Scientist: The target is the HTH-type transcriptional regulator NmtR: MGHGVEGRNRPSAPLDSQAAAQVASTLQALATPSRLMILTQLRNGPLPVTDLAEAIGMEQSAVSHQLRVLRNLGLVVGDRAGRSIVYSLYDTHVAQLLDEAIYHSEHLHLGLSDRHPSAG

The starting binder is: SDRIYAILAAAIRFAIKALELERRGVKGFDEKREKFIEKAVSLLQEGDLTPEELWDKAFEAAREILS

Computed backbone of the complex, before any changes:
Amino acid sequence: MGHGVEGRNRPSAPLDSQAAAQVASTLQALATPSRLMILTQLRNGPLPVTDLAEAIGMEQSAVSHQLRVLRNLGLVVGDRAGRSIVYSLYDTHVAQLLDEAIYHSEHLHLGLSDRHPSAG
Amino acid sequence: SDRIYAILAAAIRFAIKALELERRGVKGFDEKREKFIEKAVSLLQEGDLTPEELWDKAFEAAREILS
């Protein structure tokens, strides 16, 4: 029999392999400049593929492919508007993540060196 | 979770720096991105790191990989 094959307890295993794979997929999307450019354009408001492609200088088919990946990851949502799909950020949490990450170093330069521990 | 949030924020910083380098003609980011992601996931799986420590280590990893 197993002879304690599973005898070692894992004292701190925060993620199983499925959760780790999910996080890795989201990290890959967020660490990709073209996908980040799409997300930052959508931070400014909902846009169809044609407007996104124009704004970031990519072909529509390439932007469409990137949007499918982002939608599958829960970062964007598409809503039908007639014959077009209008994309937006999935929710305010995605918008907040973008804002915090983009302005984190600016916030640190302007505020964090003088920050008081008022929260939490 | 705040720990996952910290790692995702570091990934966005990676993309910002990579975009700056791409605009200057630097190439080869697929391998560098893979290295960053492997490191970021490894850091997240270290259960004793706080969100601040995760951010600091992941941001340092991104900077070093892209340097």
């Amino acid at each position: 029999m197993g002879h304690g094959v599973e005898g070692r307890n894992r004292p701190s295993a925060p993620l199983d392999s499925q959760a780790a794979a999910q996080v890795a997929s989201t990290l890959q999307a967020l660490a990709t400049p073209s996908r980040l450019m799409i997300l930052t354009q959508l931070r400014n408001g909902p846009l169809p593929v044609t407007d996104l492609a124009e704004a970031i200088g990519m072909e529509q088919s390439a932007v469409s492919h990137q949007l499918r990946v982002l939608r599958n990851l829960g970062l964007v949502v598409g809503d039908r508007a007639g014959r077009s799909i209008v994309y937006s950020l999935y929710d305010t949490h995605v918008a907040q993540l973008l804002d915090e990450a983009i302005y984190h170093s600016e916030h640190l330069h302007l505020g964090l060196s003088d920050r008081h521990p008022s929260a939490g | 979770s705040d720990r996952i949030y910290a790692i995702l924020a570091a990934a966005i910083r990676f993309a910002i720096k990579a975009l700056e380098l791409e605009r200057r003609g630097v190439k080869g980011f697929d391998e560098k991105r893979e290295k960053f992601i492997e490191k970021a996931v490894s850091l997240l799986q270290e259960g004793d790191l706080t969100p601040e420590e995760l951010w600091d280590k992941a941001f340092e990893a991104a900077r070093e990989i892209l340097s």

All structures and binding outcomes here are computed, and none is measured.

The first trial makes I37A and V41M in the binder's second helix. I37 rests against target A24, L27 and Q28, and V41 against A24. What happens?

Colleague: This is expected to be a much weaker binder, with no reliable placement on the target. Alanine may leave a gap, or methionine may crowd the helix. We keep the starting design.

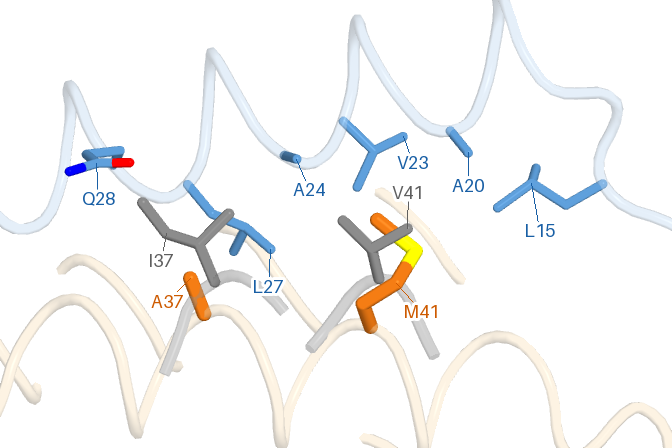
I37A and V41M near target A24, L27 and Q28, with old side chains gray, new ones orange and target residues blue. Each close-up shows one of several predicted models, with close polar atoms joined by dashes; the discussion ignores those that don't recur across predictions.

Scientist: What about R3K with A15L? In the first helix, R3 has no lasting target contact, while A15 sits against target A31 and L36.

Colleague: The pair is predicted to impair binding severely, leaving the arrangement uncertain. Leucine probably overfills a tight space, though it isn't tested alone.

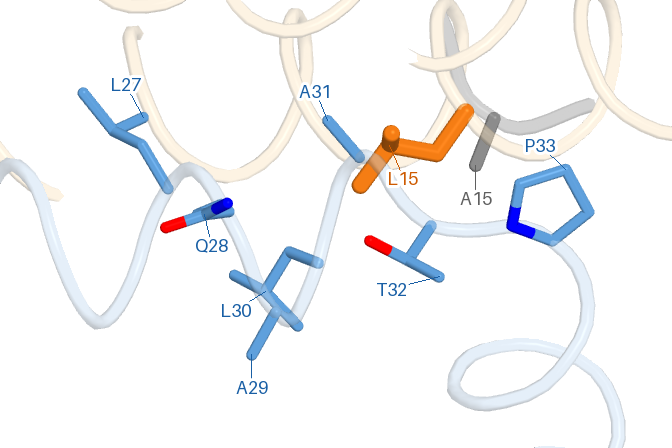
A15L near target L30 to P33, with the variant laid onto the earlier design's pose.

Scientist: And I4S with I7Y? I4 grazes target V23, and I7 lies against target L27.

Colleague: We expect a far weaker binder, without a dependable bound structure. Tyrosine might be too bulky, or serine too polar for these hydrophobic neighbours.

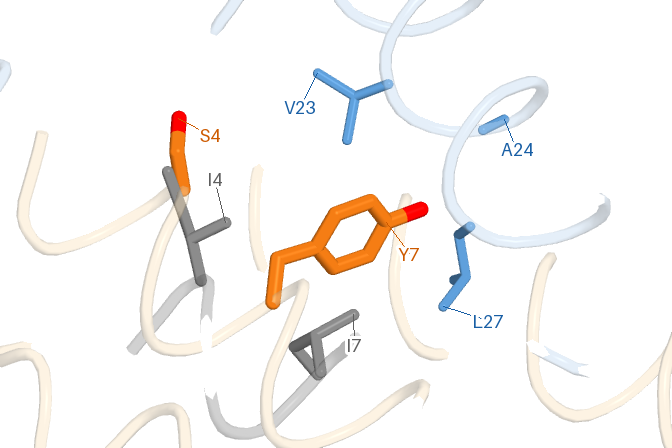
I4S and I7Y near target V23, A24 and L27.

Scientist: How does L8V fare? L8 nestles among target T26, L27, L30 and L97.

Colleague: It is predicted to impair binding sharply, and no convincing complex emerges. Valine branches close to the backbone, which may fit poorly here and is less favorable in a helix.

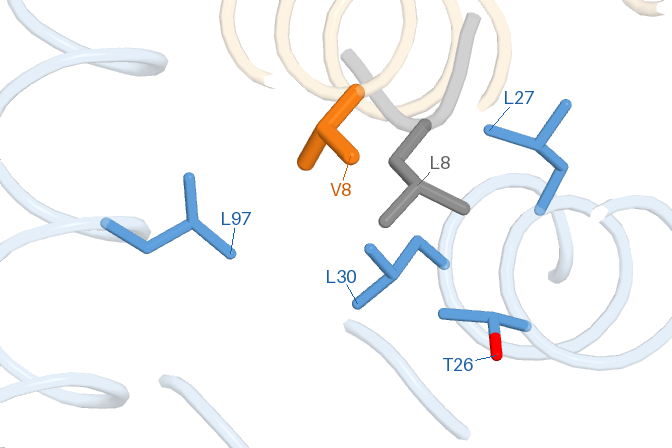
L8V among target T26, L27, L30 and L97.

Scientist: Suppose L8V comes with I37L, changing both that contact and the one with target A24, L27 and Q28?

Colleague: That too is expected to be a much weaker binder with an uncertain placement. L8V alone does as much, so we learn little about I37L.

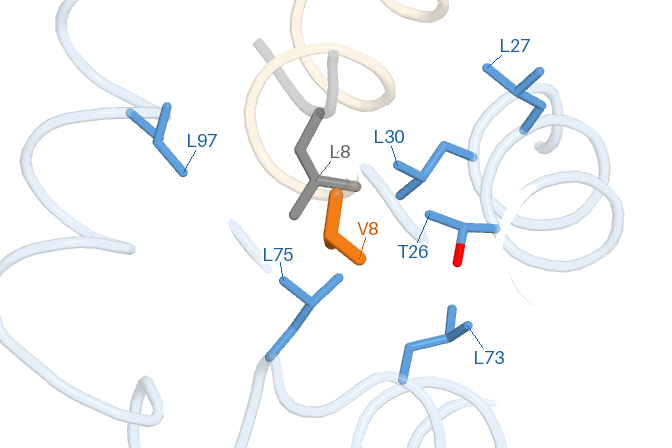
L8V near target T26, L27, L30 and L97.

Scientist: What does A15S do, where alanine meets target A31 and L36?

Colleague: It is predicted to improve binding, giving the best design so far. Serine keeps both contacts and hydrogen bonds to the backbone of target L30, A31 and T32. It is probably small enough to fit while satisfying polar backbone groups. Elsewhere, binder Y5, P51 and F59 gain contacts, and binder E22 loses target P33.

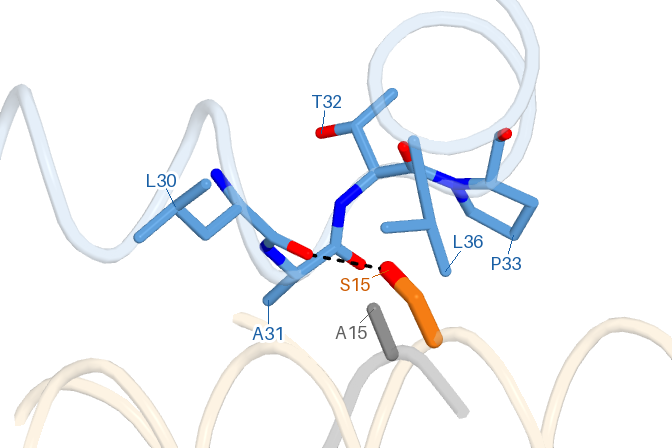
A15S beside target L30, A31, T32, P33 and L36.

Scientist: Building on S15, what about F14Y and Q45V? F14 touches target A31, and Q45 brushes target L15 and A20.

Colleague: This is expected to be a weaker binder. Tyrosine still meets A31, but valine makes no consistent contact. Binder R33 loses its hydrogen bond to A31's backbone, and binder P51 and F59 lose contacts, which may explain the decline.

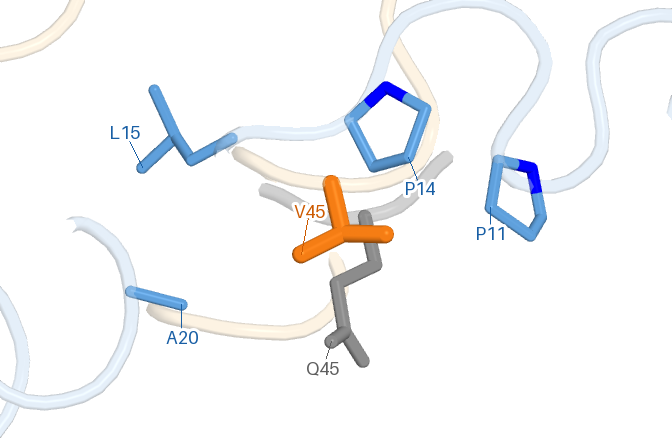
Q45V near target P11, P14, L15 and A20.

Scientist: And D2I with A9D? D2 just reaches target L110, and A9 contacts target L108.

Colleague: Together they are predicted to impair binding greatly. The binder shifts, its I2 finds no stable partner, and its D9 meets target S105. Binder Y5 and L8 both lose contacts. Putting a charge near a hydrophobic surface may be the cost.

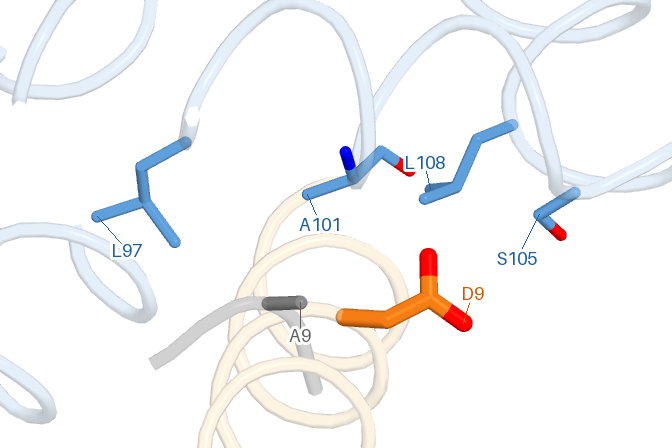
A9D near target L97, A101, S105 and L108.

Scientist: Take R13H with I37V. R13 lies against target A101 and hydrogen bonds to its backbone, while I37 covers target A24, L27 and Q28.

Colleague: We expect a stronger binder, and both changes carry forward. Histidine hydrogen bonds to target S105, and valine keeps all three of isoleucine's partners. The binder repositions, giving up some contacts with target L108 and L110, while its W55 hydrogen bonds to target H104. Shorter side chains may let it settle better, but neither change can claim the credit alone.

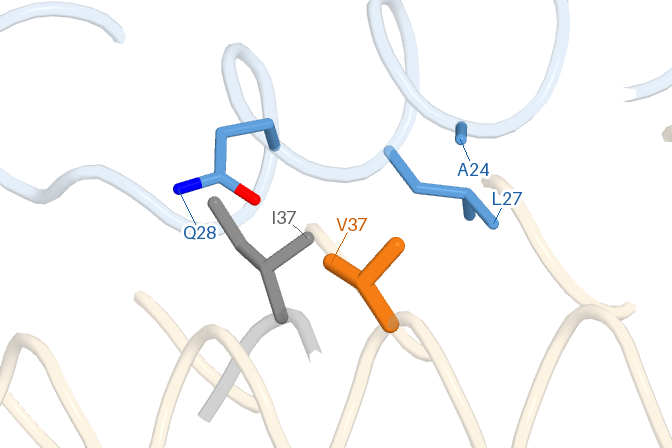
I37V against target A24, L27 and Q28.

Scientist: What about K17E and V41P? K17 skims target S105, and V41 rests on target A24.

Colleague: The prediction is that they impair binding badly, even though glutamate hydrogen bonds to target H109 and proline touches target L27. Proline lacks the backbone hydrogen a helix needs, so it plausibly distorts the binder's second helix.

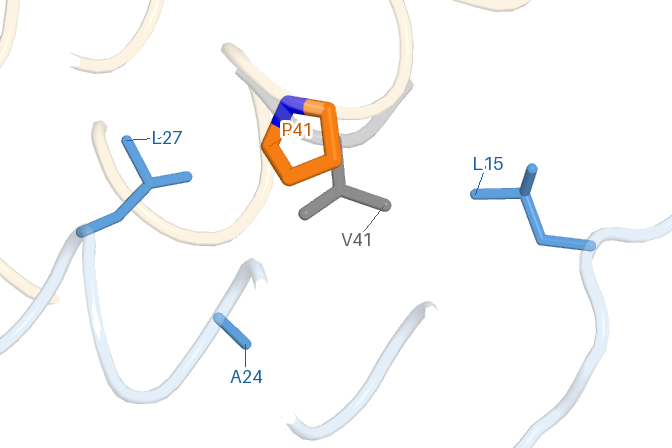
V41P near target L15, A24 and L27.

Scientist: And A9K with A11S? A9 now touches target A101, and A11 sits among target L27, L30 and A31.

Colleague: This is expected to be a far weaker binder. Lysine forms a salt bridge with target E100, and serine hydrogen bonds to L27's backbone, but binder H13 loses its bond to target S105. The new polar contacts may not repay the cost of shedding water.

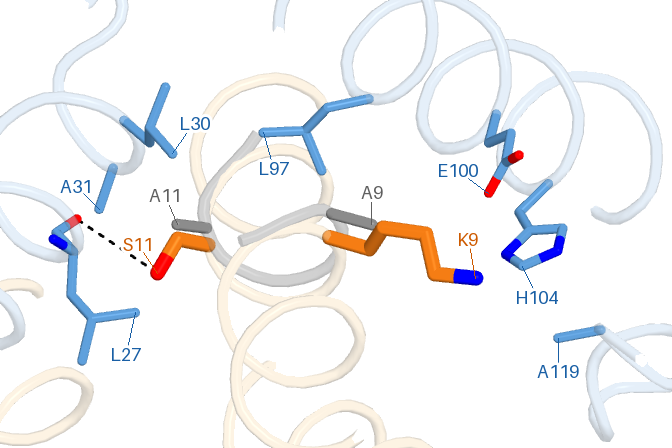
A9K and A11S near target L27, L30, A31, L97 and E100.

Scientist: What if A11S comes alone, in that same spot among target L27, L30 and A31?

Colleague: By itself it is predicted to impair binding greatly, so A9K needn't be to blame. Serine keeps those neighbours and bonds to L27's backbone, but its hydroxyl probably suits this snug, hydrophobic site poorly.

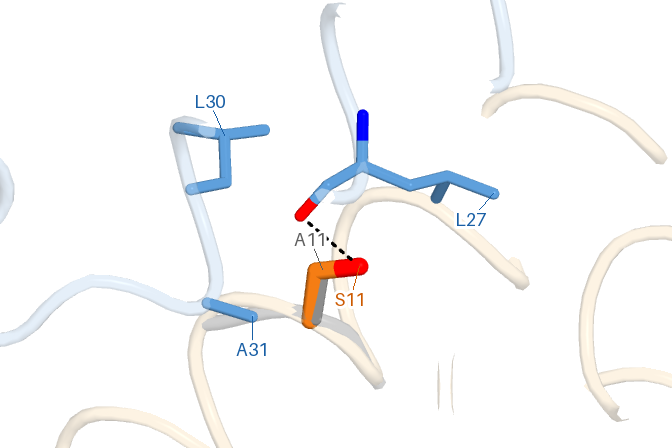
A11S among target L27, L30 and A31.

Scientist: How about I7A with R63D? I7 leans on target L27, and R63, in the third helix, grazes target L108.

Colleague: The pair is predicted to improve binding and becomes the best design so far. Alanine only brushes L27, and aspartate has no persistent target contact, so the contacts don't explain the gain.

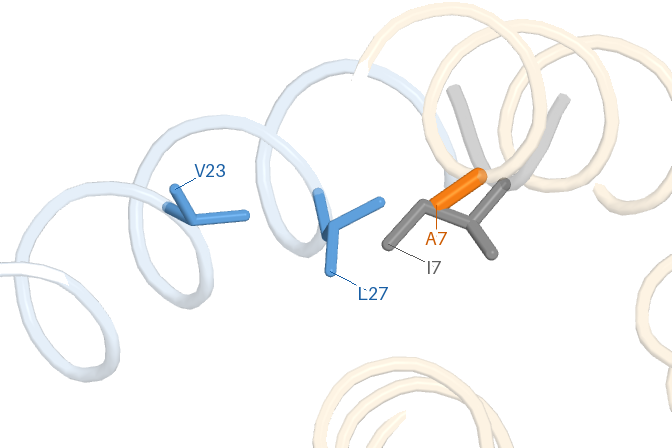
I7A near target V23 and L27.

Scientist: What does A11V do at the contact with target L27, L30 and A31?

Colleague: It is expected to give a much weaker binder, with no trustworthy bound structure. Taken with the serine result, this suggests the site needs something both tiny and nonpolar.

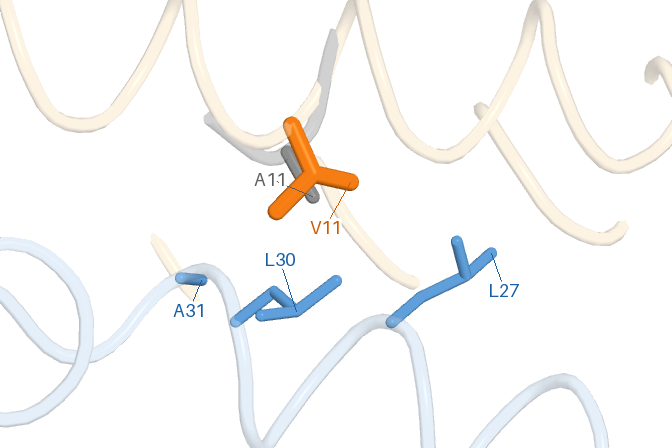
A11V among target L27, L30 and A31.

Scientist: And A7L with I16L? A7 brushes target L27, and I16 contacts target L36 and I102.

Colleague: Predicted binding is about the same, so neither is kept. Each leucine retains the earlier contacts, and binder I4 now rests on target V23. Both positions seem to have room for leucine.

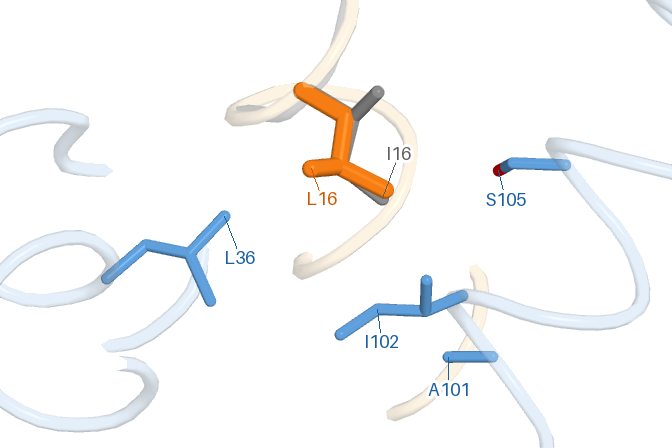
I16L near target L36, A101, I102 and S105.

Scientist: What about L8A with S15A? L8 touches target T26, L27, L30 and L97, while S15 bonds to the backbone of target L30, A31 and T32.

Colleague: Predicted binding is essentially unchanged, and we keep the best design so far. Binder A8 retains only L97, binder A15 loses the hydrogen bonds, and binder A7 settles against L27. So neither L8 nor S15 looks indispensable in this combination. Valine's earlier trouble at position 8 may reflect branching more than lost size, although the surrounding design differs.

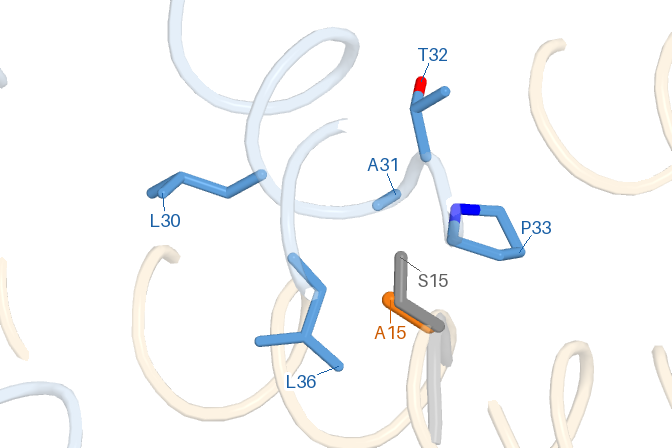
S15A beside target L30, A31, T32, P33 and L36.

Scientist: Which design comes out best overall?

Colleague: The one carrying I7A, R13H, A15S, I37V and R63D, expected to be a much stronger binder than the start: SDRIYAALAAAIHFSIKALELERRGVKGFDEKREKFVEKAVSLLQEGDLTPEELWDKAFEAADEILS

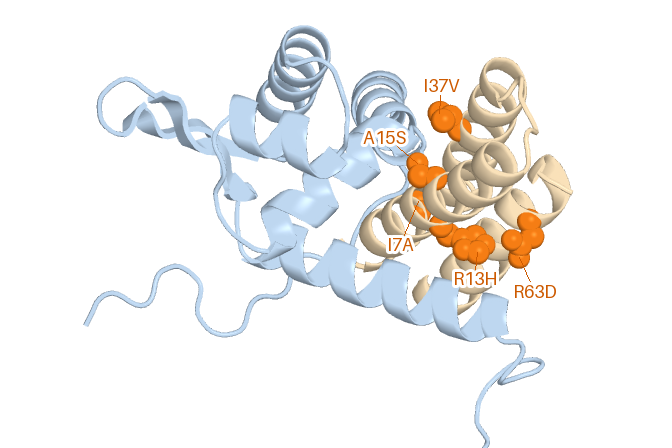
The final complex, with the target pale blue, the binder pale orange and side chains that differ from the start as orange spheres.

Scientist: What does this target want from a binder?

Colleague: The predictions favor a closely fitting, mostly hydrophobic first helix. Binder L8, A11, I12, I16 and L19 cover target L27, L30, L36, M37, L97 and I102, though I12 and L19 are never varied. Position 11 is best as alanine, position 15 as serine or alanine, and position 16 takes isoleucine or leucine. On the second helix, binder V37 and V41 supply compact hydrophobic contacts with target A24.

Around this core, the modelled hydrogen bonds join binder Y5 to target Q96 and E100, binder H13 to target S105, binder R33 to target A31 and T32, and binder W55 to target H104.

The predictions argue against valine at binder position 8, and serine or valine at 11. Less certainly, because they come from paired changes, they disfavor leucine at 15, tyrosine at 7, aspartate at 9 and proline at 41. An added hydrogen bond seems to help only where the side chain also suits its surroundings.